# Reading a Modelled Interface: A Minibinder on the L-Alanine Exporter AlaE

Target, L-alanine exporter AlaE from the DPANN group: MEEPVEKPKEKRGRESLVDTLGLVSYSLVVGAGMDYSAGLRGFGILASRAYGTAINFPTGAPYGKWRNFVYKKGKTTDKSSRFRKGVTELVAFNTFQVPLYATVIAVGSLASNLASNGELKVDMENVLSGAKHLAMVSPLIGPTLGWYTEGLRKLFGLKSAPRKARESLESTLQN

Starting binder, 71 residues: EKKKTMSLSDLLRIITALFILIKLFDKDEINDESYSFIISQVSETDNPDIVSFFSFFFSFILKDRKEEKKQ

This is the structural model for those sequences.
């Protein structure tokens, strides 16, 4: 009566768990690396990671709306070249996420200075460096996340992502 | 000394202003009154670069909304 035409639940469940672990660990590692490159150390990195994770939830939907605004303003549509779409996406990311990350670094810088010398001050060099570095690496986030995710799947003995999953990641690689 | 620093008070003011800006944008409530309110709040930092940043983004969005209303 019933036919098992669907893939085994165990396989989809394991892939989803590994991909989620990859995304979370990538975000923590890359974010900590960005914080370090901005000049944060120790407790400052911990604070910036906690705050940055917390603000991702209330800013997700507004970011989507900002992307729509930037695409509309740039007259970028489904018919536009990959290059135009890529440039539009980078503009949307850098105008929204970079300023938001600047506040993340500012929180981390304040925490770092508090831990080091008891001062409640933000070092603006950290903020500007962090913002600059994120803007510079923004075109690489897609490719490196994809490579990391595939490496993690190999480590856990899973097959490479289905073509659909790889195609989703490749949209950022074609810039 | 020429190190550039920011106090906790100024940081909290900037973070609050930024999230209010984001929320106003999300709700399509950016207008002349909300612009004046946000600019007054960030002006308390006495940092012209911060005021310029918020002024630029608000003016850009506000100008776009006024163009839509002209039909």
């Amino acid at each position: 009566m019933e036919e098992p035409v669907e893939k085994p639940k165990e396989k989809r469940g394991r892939e989803s768990l590994v991909d989620t672990l990859g995304l979370v660990s990538y975000s923590l590692v890359v974010g900590a690396g960005m914080d370090y490159s901005a000049g944060l150390r120790g407790f400052g990195i911990l604070a910036s990671r906690a705050y940055g994770t917390a603000i991702n939830f209330p800013t997700g939907a507004p970011y989507g709306k900002w992307r729509n605004f930037v695409y509309k303003k740039g007259k970028t549509t489904d018919k536009s070249s990959r290059f135009r779409k890529g440039v539009t996406e980078l503009v949307a990311f850098n105008t929204f996420q970079v300023p938001l990350y600047a506040t993340v670094i500012a929180v981390g810088s304040l925490a770092s200075n508090l831990a080091s010398n008891g001062e409640l001050k933000v070092d603006m060099e950290n903020v500007l460096s962090g913002a600059k570095h994120l803007a510079m690496v923004s075109p690489l986030i897609g490719p490196t996340l994809g490579w990391y995710t595939e490496g993690l799947r190999k480590l856990f003995g899973l097959k490479s992502a289905p073509r659909k999953a790889r195609e989703s990641l490749e949209s950022t690689l074609q810039n | 000394e020429k190190k550039k620093t920011m106090s906790l008070s100024d940081l909290l003011r900037i973070i609050t202003a930024l999230f209010i800006l984001i929320k106003l944008f999300d709700k399509d409530e950016i207008n002349d009154e909300s612009y004046s309110f946000i600019i007054s709040q960030v002006s308390e930092t006495d940092n012209p670069d911060i005021v310029s940043f918020f002024s630029f983004f608000f003016s850009f969005i506000l100008k776009d909304r006024k163009e839509e209303k002209k039909q």

Every structure here is modelled, and every statement about better or worse binding is a prediction drawn from those models, not a measurement.

## Helix 1 and the N-terminal strand

Take the starting binder as the reference. What happens when Phe25, on helix 1, and Glu68, on helix 3, are both shortened, as Phe25→Leu/Glu68→Asp?

The variant comes out behind in the prediction, so the reference stays. Phe25 packs on the target's Lys65, Trp66 and Phe69, and its backbone hydrogen-bonds to Lys65; Leu25 keeps only Trp66. Asp68 still forms the salt bridge with the target's Lys72. Leucine's smaller, non-aromatic side chain probably covers this patch less well.

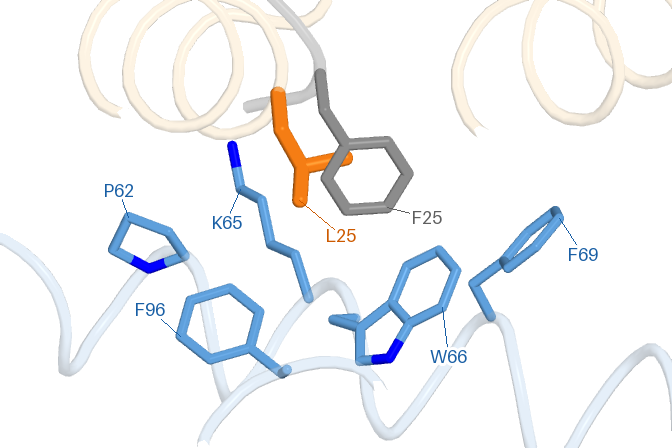
Phe25→Leu beside target residues Pro62, Lys65, Trp66, Phe69 and Phe96, with the old side chain gray, the new one orange and the target blue. Each close-up shows one of several predicted models, with close polar atoms joined by dashes; only those that persist from model to model count as bonds in the text.

Now consider four neighbors near the binder's N-terminus: Lys4→Arg/Met6→Trp/Ser7→Leu/Leu8→Tyr. Can larger side chains do more here?

This variant comes out far behind in the prediction, and the reference is unchanged. Yet Trp6 keeps Met6's backbone pairing with the target's Val122 and its packing on Val122 and Met124. Arg4 keeps the backbone bond to Met124 but loses the packing there. Tyr8 gives up Leu120 as a packing partner, though not Leu110, and gains a backbone bond to Leu120. Elsewhere, Thr5 and Phe60 lose their packing on Lys121 and Lys73. These modest changes don't account for so large a drop.

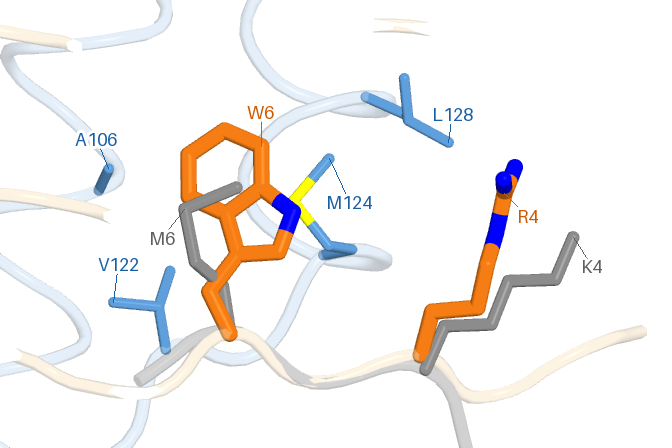
Met6→Trp and Lys4→Arg near target residues Ala106, Val122, Met124 and Leu128.

Leu8 and Phe19 both lie on helix 1. How does the reference respond to Leu8→Asp/Phe19→Ile?

It comes out far behind in the prediction, and the model cannot place the variant reliably, so its new contacts can't be read. In the reference, Leu8 packs on the target's Leu110 and Leu120, and Phe19 on Ile55 and Thr59. A negative charge between two leucines is likely unfavorable, but the pair doesn't show how much each mutation costs.

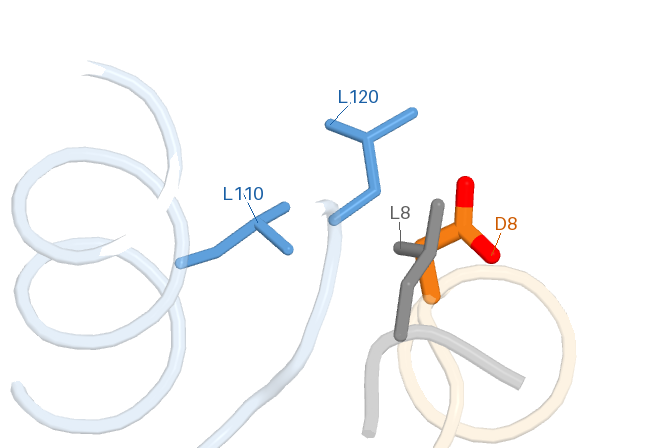
Leu8→Asp beside target residues Leu110 and Leu120.

What if two helix 1 phenylalanines are trimmed while both ends of the binder also change: Lys3→His/Phe19→Val/Phe25→Val/Glu68→Trp?

Again the variant comes out far behind in the prediction, without a dependable pose. Lys3 had no lasting contact to lose, but Phe19, Phe25 and Glu68 all touch the target in the reference. Valine is much smaller than phenylalanine and probably fills less of the space at 19 and 25; the share owed to each mutation stays unknown.

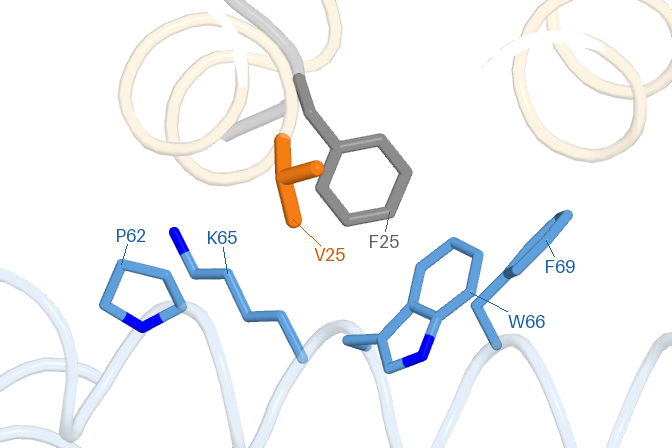
Phe25→Val beside target residues Pro62, Lys65, Trp66 and Phe69.

## The helix 3 face

Phe53 and Glu68 sit towards opposite ends of helix 3. Does Phe53→Leu/Glu68→Asp matter?

The variant comes out level with the reference in the prediction and isn't carried forward. Phe53 packs on the target's Pro99, and Leu53 makes no lasting contact. Asp68 keeps the salt bridge with Lys72, as expected of a residue with the same charge. Losing the Pro99 contact shows no clear cost in this pairing.

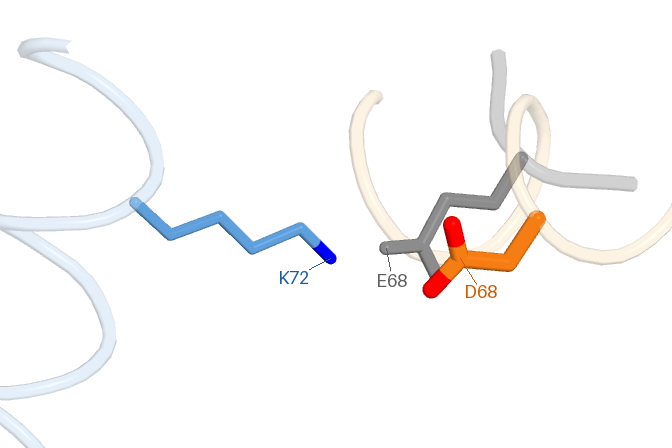
Glu68→Asp beside target residue Lys72.

Between them lie two more aromatic residues. What does Phe57→Met/Phe60→Ile do?

This variant comes out ahead in the prediction and becomes the new reference. Met57 still packs on the target's Trp66 but no longer on Thr95; Ile60 still packs on Phe69 but no longer on Lys73. Both new side chains remain hydrophobic, which suits the aromatic partners they keep. Still, fewer contacts don't explain a gain, and the pair can't be split.

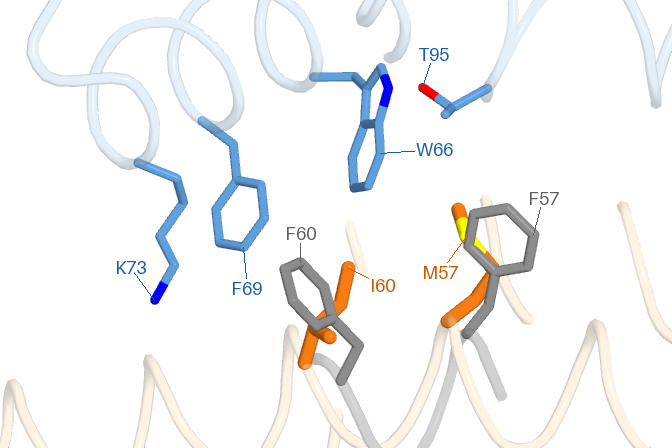
Phe57→Met and Phe60→Ile near target residues Trp66, Phe69, Lys73 and Thr95.

Starting from that design, can branched side chains serve at both Leu11, on helix 1, and Ile60, as Leu11→Ile/Ile60→Val?

The variant comes out behind in the prediction, leaving the reference in place. Ile11 holds the target's Ala106 and Val122 but drops Val107, while Val60 still packs on Phe69. Nearby, Leu8 gains a backbone bond to Leu120 and Met6 loses its packing on Val122. The lost hydrophobic contacts may outweigh the added bond.

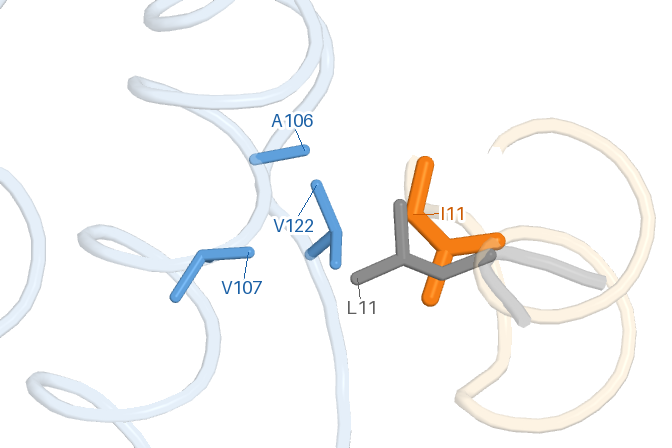
Leu11→Ile beside target residues Ala106, Val107 and Val122.

## The N-terminal segment and its surroundings

In the current reference, Lys3 forms a salt bridge with the target's Asp123. What follows from Lys3→Val/Met6→Asp/Ile15→Val/Glu68→His, spread over the N-terminal segment, helix 1 and helix 3?

The variant comes out far behind in the prediction and has no trustworthy pose. The reference's Met6 packs on Val122 and Met124, Ile15 on Thr103, and Glu68 pairs with Lys72. A charged Asp6 against two hydrophobic residues is a plausible part of the problem, though four mutations changed together.

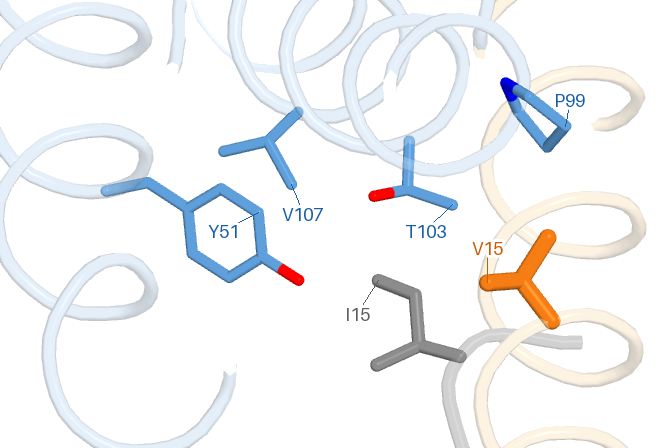
Ile15→Val, with the variant laid onto the earlier design's pose, near target residues Tyr51, Pro99, Thr103 and Val107.

Lys4 touches the target, whereas Ser9, Ser43 and Asn47 don't do so steadily. What does Lys4→Pro/Ser9→Lys/Ser43→Glu/Asn47→Tyr change?

It comes out ahead in the prediction and is the next reference. Pro4 retains the backbone bond to the target's Met124 but not the packing of the lysine side chain. The other three positions still have no lasting target contact. Nothing in the contacts explains the gain, so none of the four mutations can claim it.

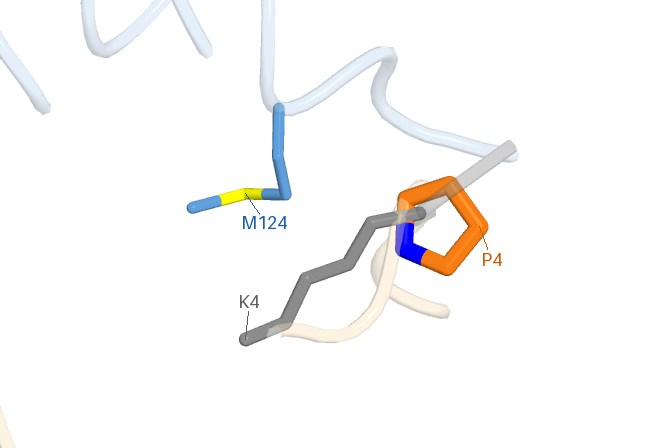
Lys4→Pro beside target residue Met124.

Suppose helix 3 is given back an aromatic residue, with changes at both ends of the chain: Lys3→Pro/Met57→Phe/Ile60→Leu/Lys69→Glu. Is anything recovered?

The variant comes out behind in the prediction, and the reference holds. Phe57 regains the target's Thr95 while keeping Trp66, but Leu60 only grazes Phe69. Pro3 still lightly meets Met124, and Glu69 reaches nothing. Asp64 gains packing on Lys73; Met6 and Leu11 lose Val122 and Val107. Those weakened hydrophobic contacts may contribute.

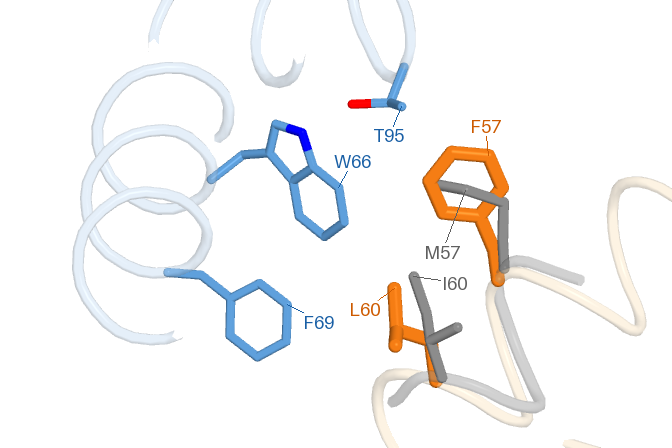
Met57→Phe and Ile60→Leu near target residues Trp66, Phe69 and Thr95.

Ser7 and Lys27 lie near the two ends of the segment that includes helix 1, each only grazing the target. How does Ser7→Ile/Lys27→Tyr fare?

It comes out far behind in the prediction. Ile7 brushes Lys121 as well as Leu120, and Tyr27 still just meets Lys65. The larger shifts lie elsewhere: Phe19 loses the target's Ile55 and Thr59, and Thr5 loses Lys121, while Leu11 gains Leu110 and Met57 gains Thr95. Losing Phe19's packing is a likely cost, but which mutation causes it is unclear.

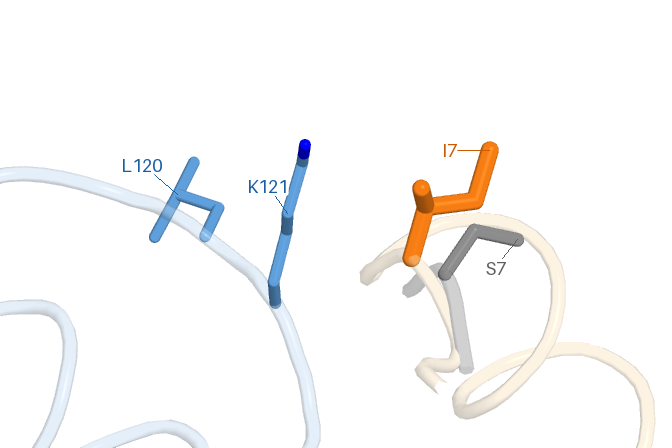
Ser7→Ile beside target residues Leu120 and Lys121.

What if the N-terminal strand becomes more hydrophobic and Phe25 gains a hydroxyl, in Pro4→Phe/Thr5→Phe/Met6→Leu/Phe25→Tyr?

The variant comes out far behind in the prediction. Phe4 adds packing on the target's Met124, Phe5 adds Asp123 to Lys121, and Leu6 keeps all of Met6's contacts. Tyr25 keeps its backbone bond to Lys65 and adds one from its side chain to Lys65's backbone, yet loses Phe69. The polar hydroxyl may suit this patch poorly, but the contacts don't explain the size of the fall.

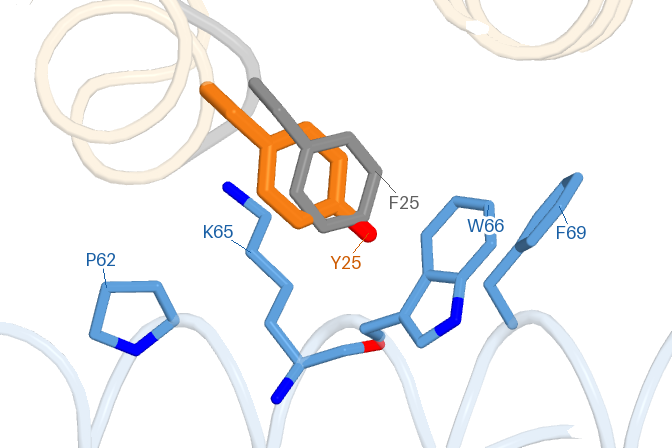
Phe25→Tyr beside target residues Pro62, Lys65, Trp66 and Phe69.

## The hydrophobic face and its charged rim

Can helix 1 and helix 3 tolerate Leu8→Asp/Phe19→Arg/Phe25→Ile/Met57→Gln?

The variant comes out far behind in the prediction, with no pose firm enough to interpret. In the reference, these four side chains pack on Leu110 and Leu120; on Ile55, Thr59 and Leu100; on Lys65, Trp66 and Phe69; and on Trp66. Putting charged or polar groups at three of these sites probably disrupts a mainly hydrophobic surface, though the mutations can't be ranked.

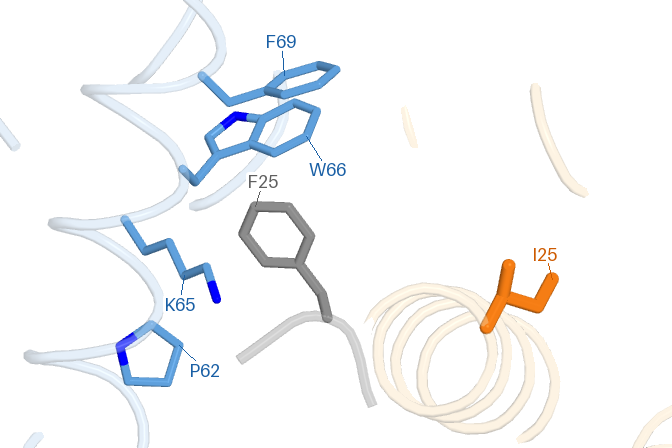
Phe25→Ile, with the variant laid onto the earlier design's pose, near target residues Pro62, Lys65, Trp66 and Phe69.

What about Leu8→Asp/Ile22→Gln/Asp26→Glu/Asp64→Gln, which alters both the hydrophobic face and the acidic residues beside it?

This too comes out far behind in the prediction, and the modelled placement is unreliable. The reference's Ile22 packs on Pro62 and Phe96, Asp26 on Pro62, and Asp64 forms salt bridges with the target's Lys72 and Lys73. Gln64 has no charge to offer those lysines, a probable cost alongside the polar changes at 8 and 22.

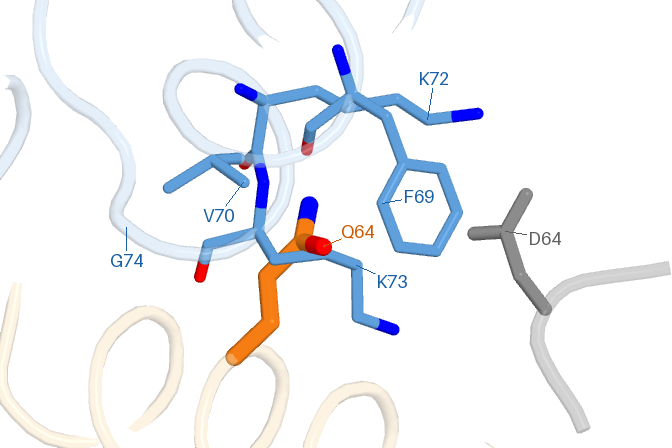
Asp64→Gln, with the variant laid onto the earlier design's pose, near target residues Phe69, Val70, Lys72, Lys73 and Gly74.

Asp26 and Asp28 lie around the end of helix 1, and Glu67 is on helix 3. With position 4 restored to lysine, what does Pro4→Lys/Asp26→Tyr/Asp28→Glu/Glu67→Asp do?

It comes out level with the reference in the prediction and isn't adopted. Lys4 regains packing on Met124. Tyr26 trades Pro62 for Ala61, and its side chain hydrogen-bonds to Pro58's backbone. Against that, the backbones of residues 25 and 26 lose their bonds to Lys65, and the salt bridges from 28 to Lys65 and 67 to Lys73 disappear. The new contacts may offset the lost ones.

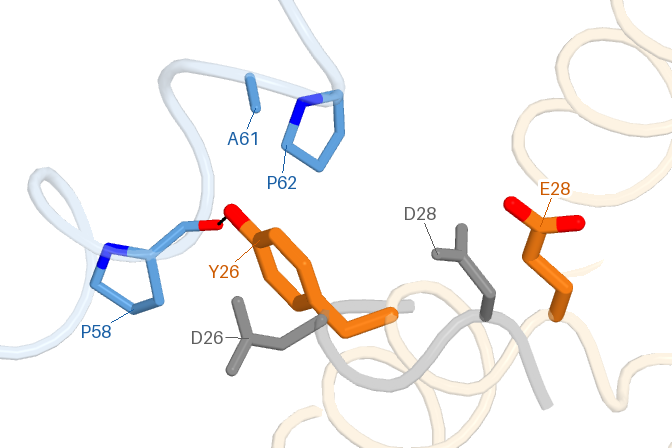
Asp26→Tyr and Asp28→Glu, with the old binder laid onto the new pose, near target residues Pro58, Ala61 and Pro62.

Finally, what does Asp26→Glu/Phe53→Leu/Glu67→Pro/Glu68→Gln reveal about the rim?

The variant comes out behind in the prediction. Glu26 keeps both the Pro62 packing and the backbone bond to Lys65. Leu53 loses Pro99, Phe19 loses Thr59, and the salt bridges from 67 and 68 to the target's Lys73 and Lys72 vanish. Neutral residues cannot pair with those lysines, which plausibly contributes.

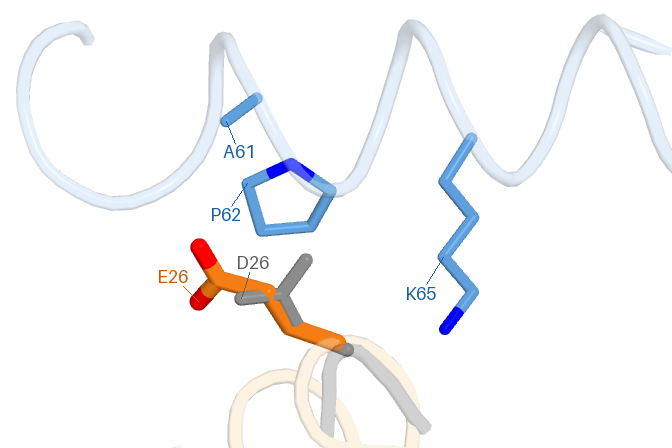
Asp26→Glu beside target residues Ala61, Pro62 and Lys65.

The overall best is therefore the reference carrying Phe57→Met/Phe60→Ile and Lys4→Pro/Ser9→Lys/Ser43→Glu/Asn47→Tyr. It comes out far ahead of the starting binder in the prediction, with a confidently modelled interface.

Final binder: EKKPTMSLKDLLRIITALFILIKLFDKDEINDESYSFIISQVEETDYPDIVSFFSFMFSIILKDRKEEKKQ

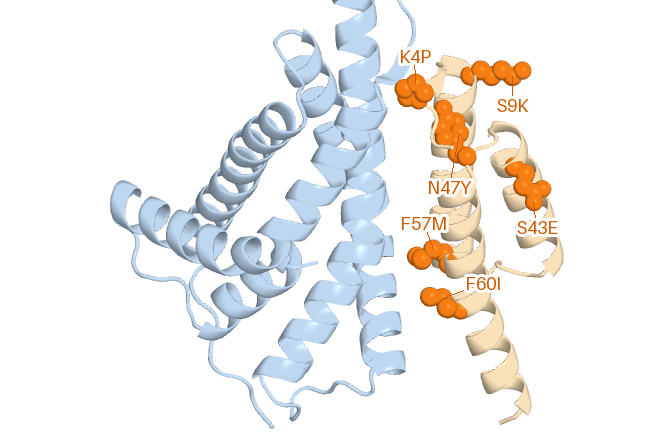
The whole final complex, with the target pale blue, the binder pale orange and the side chains that differ from the start shown as orange spheres.

## What this target wants from a binder

The predictions favor a hydrophobic helix 1. Leu8, Leu11, Ile15, Leu18, Phe19 and Ile22 pack along the target's helices, and Phe25 meets Lys65, Trp66 and Phe69. Every variant that replaces Phe25 comes out behind, whether with Leu, Val, Ile or Tyr, though always alongside other mutations. Leu18 is never varied.

On helix 3, the favored pair is Met57 against Trp66 and Ile60 against Phe69. Phe53 looks more replaceable. Acidic residues at 64, 67 and 68 suit Lys72 and Lys73, but no single salt bridge is shown to be essential: the variant that loses those from 28 and 67 comes out level.

At the N-terminus, backbone bonds to Met124 and Val122 recur. Position 4 accepts proline or lysine, while Met6 remains the favored side chain at 6.

What the predictions advise against is charge on the hydrophobic face, above all aspartate at 8, which appears only in variants far behind. They also give reason for caution about neutral replacements among the acidic residues facing the lysines. Because mutations were always combined, these are leanings rather than proven rules for each position.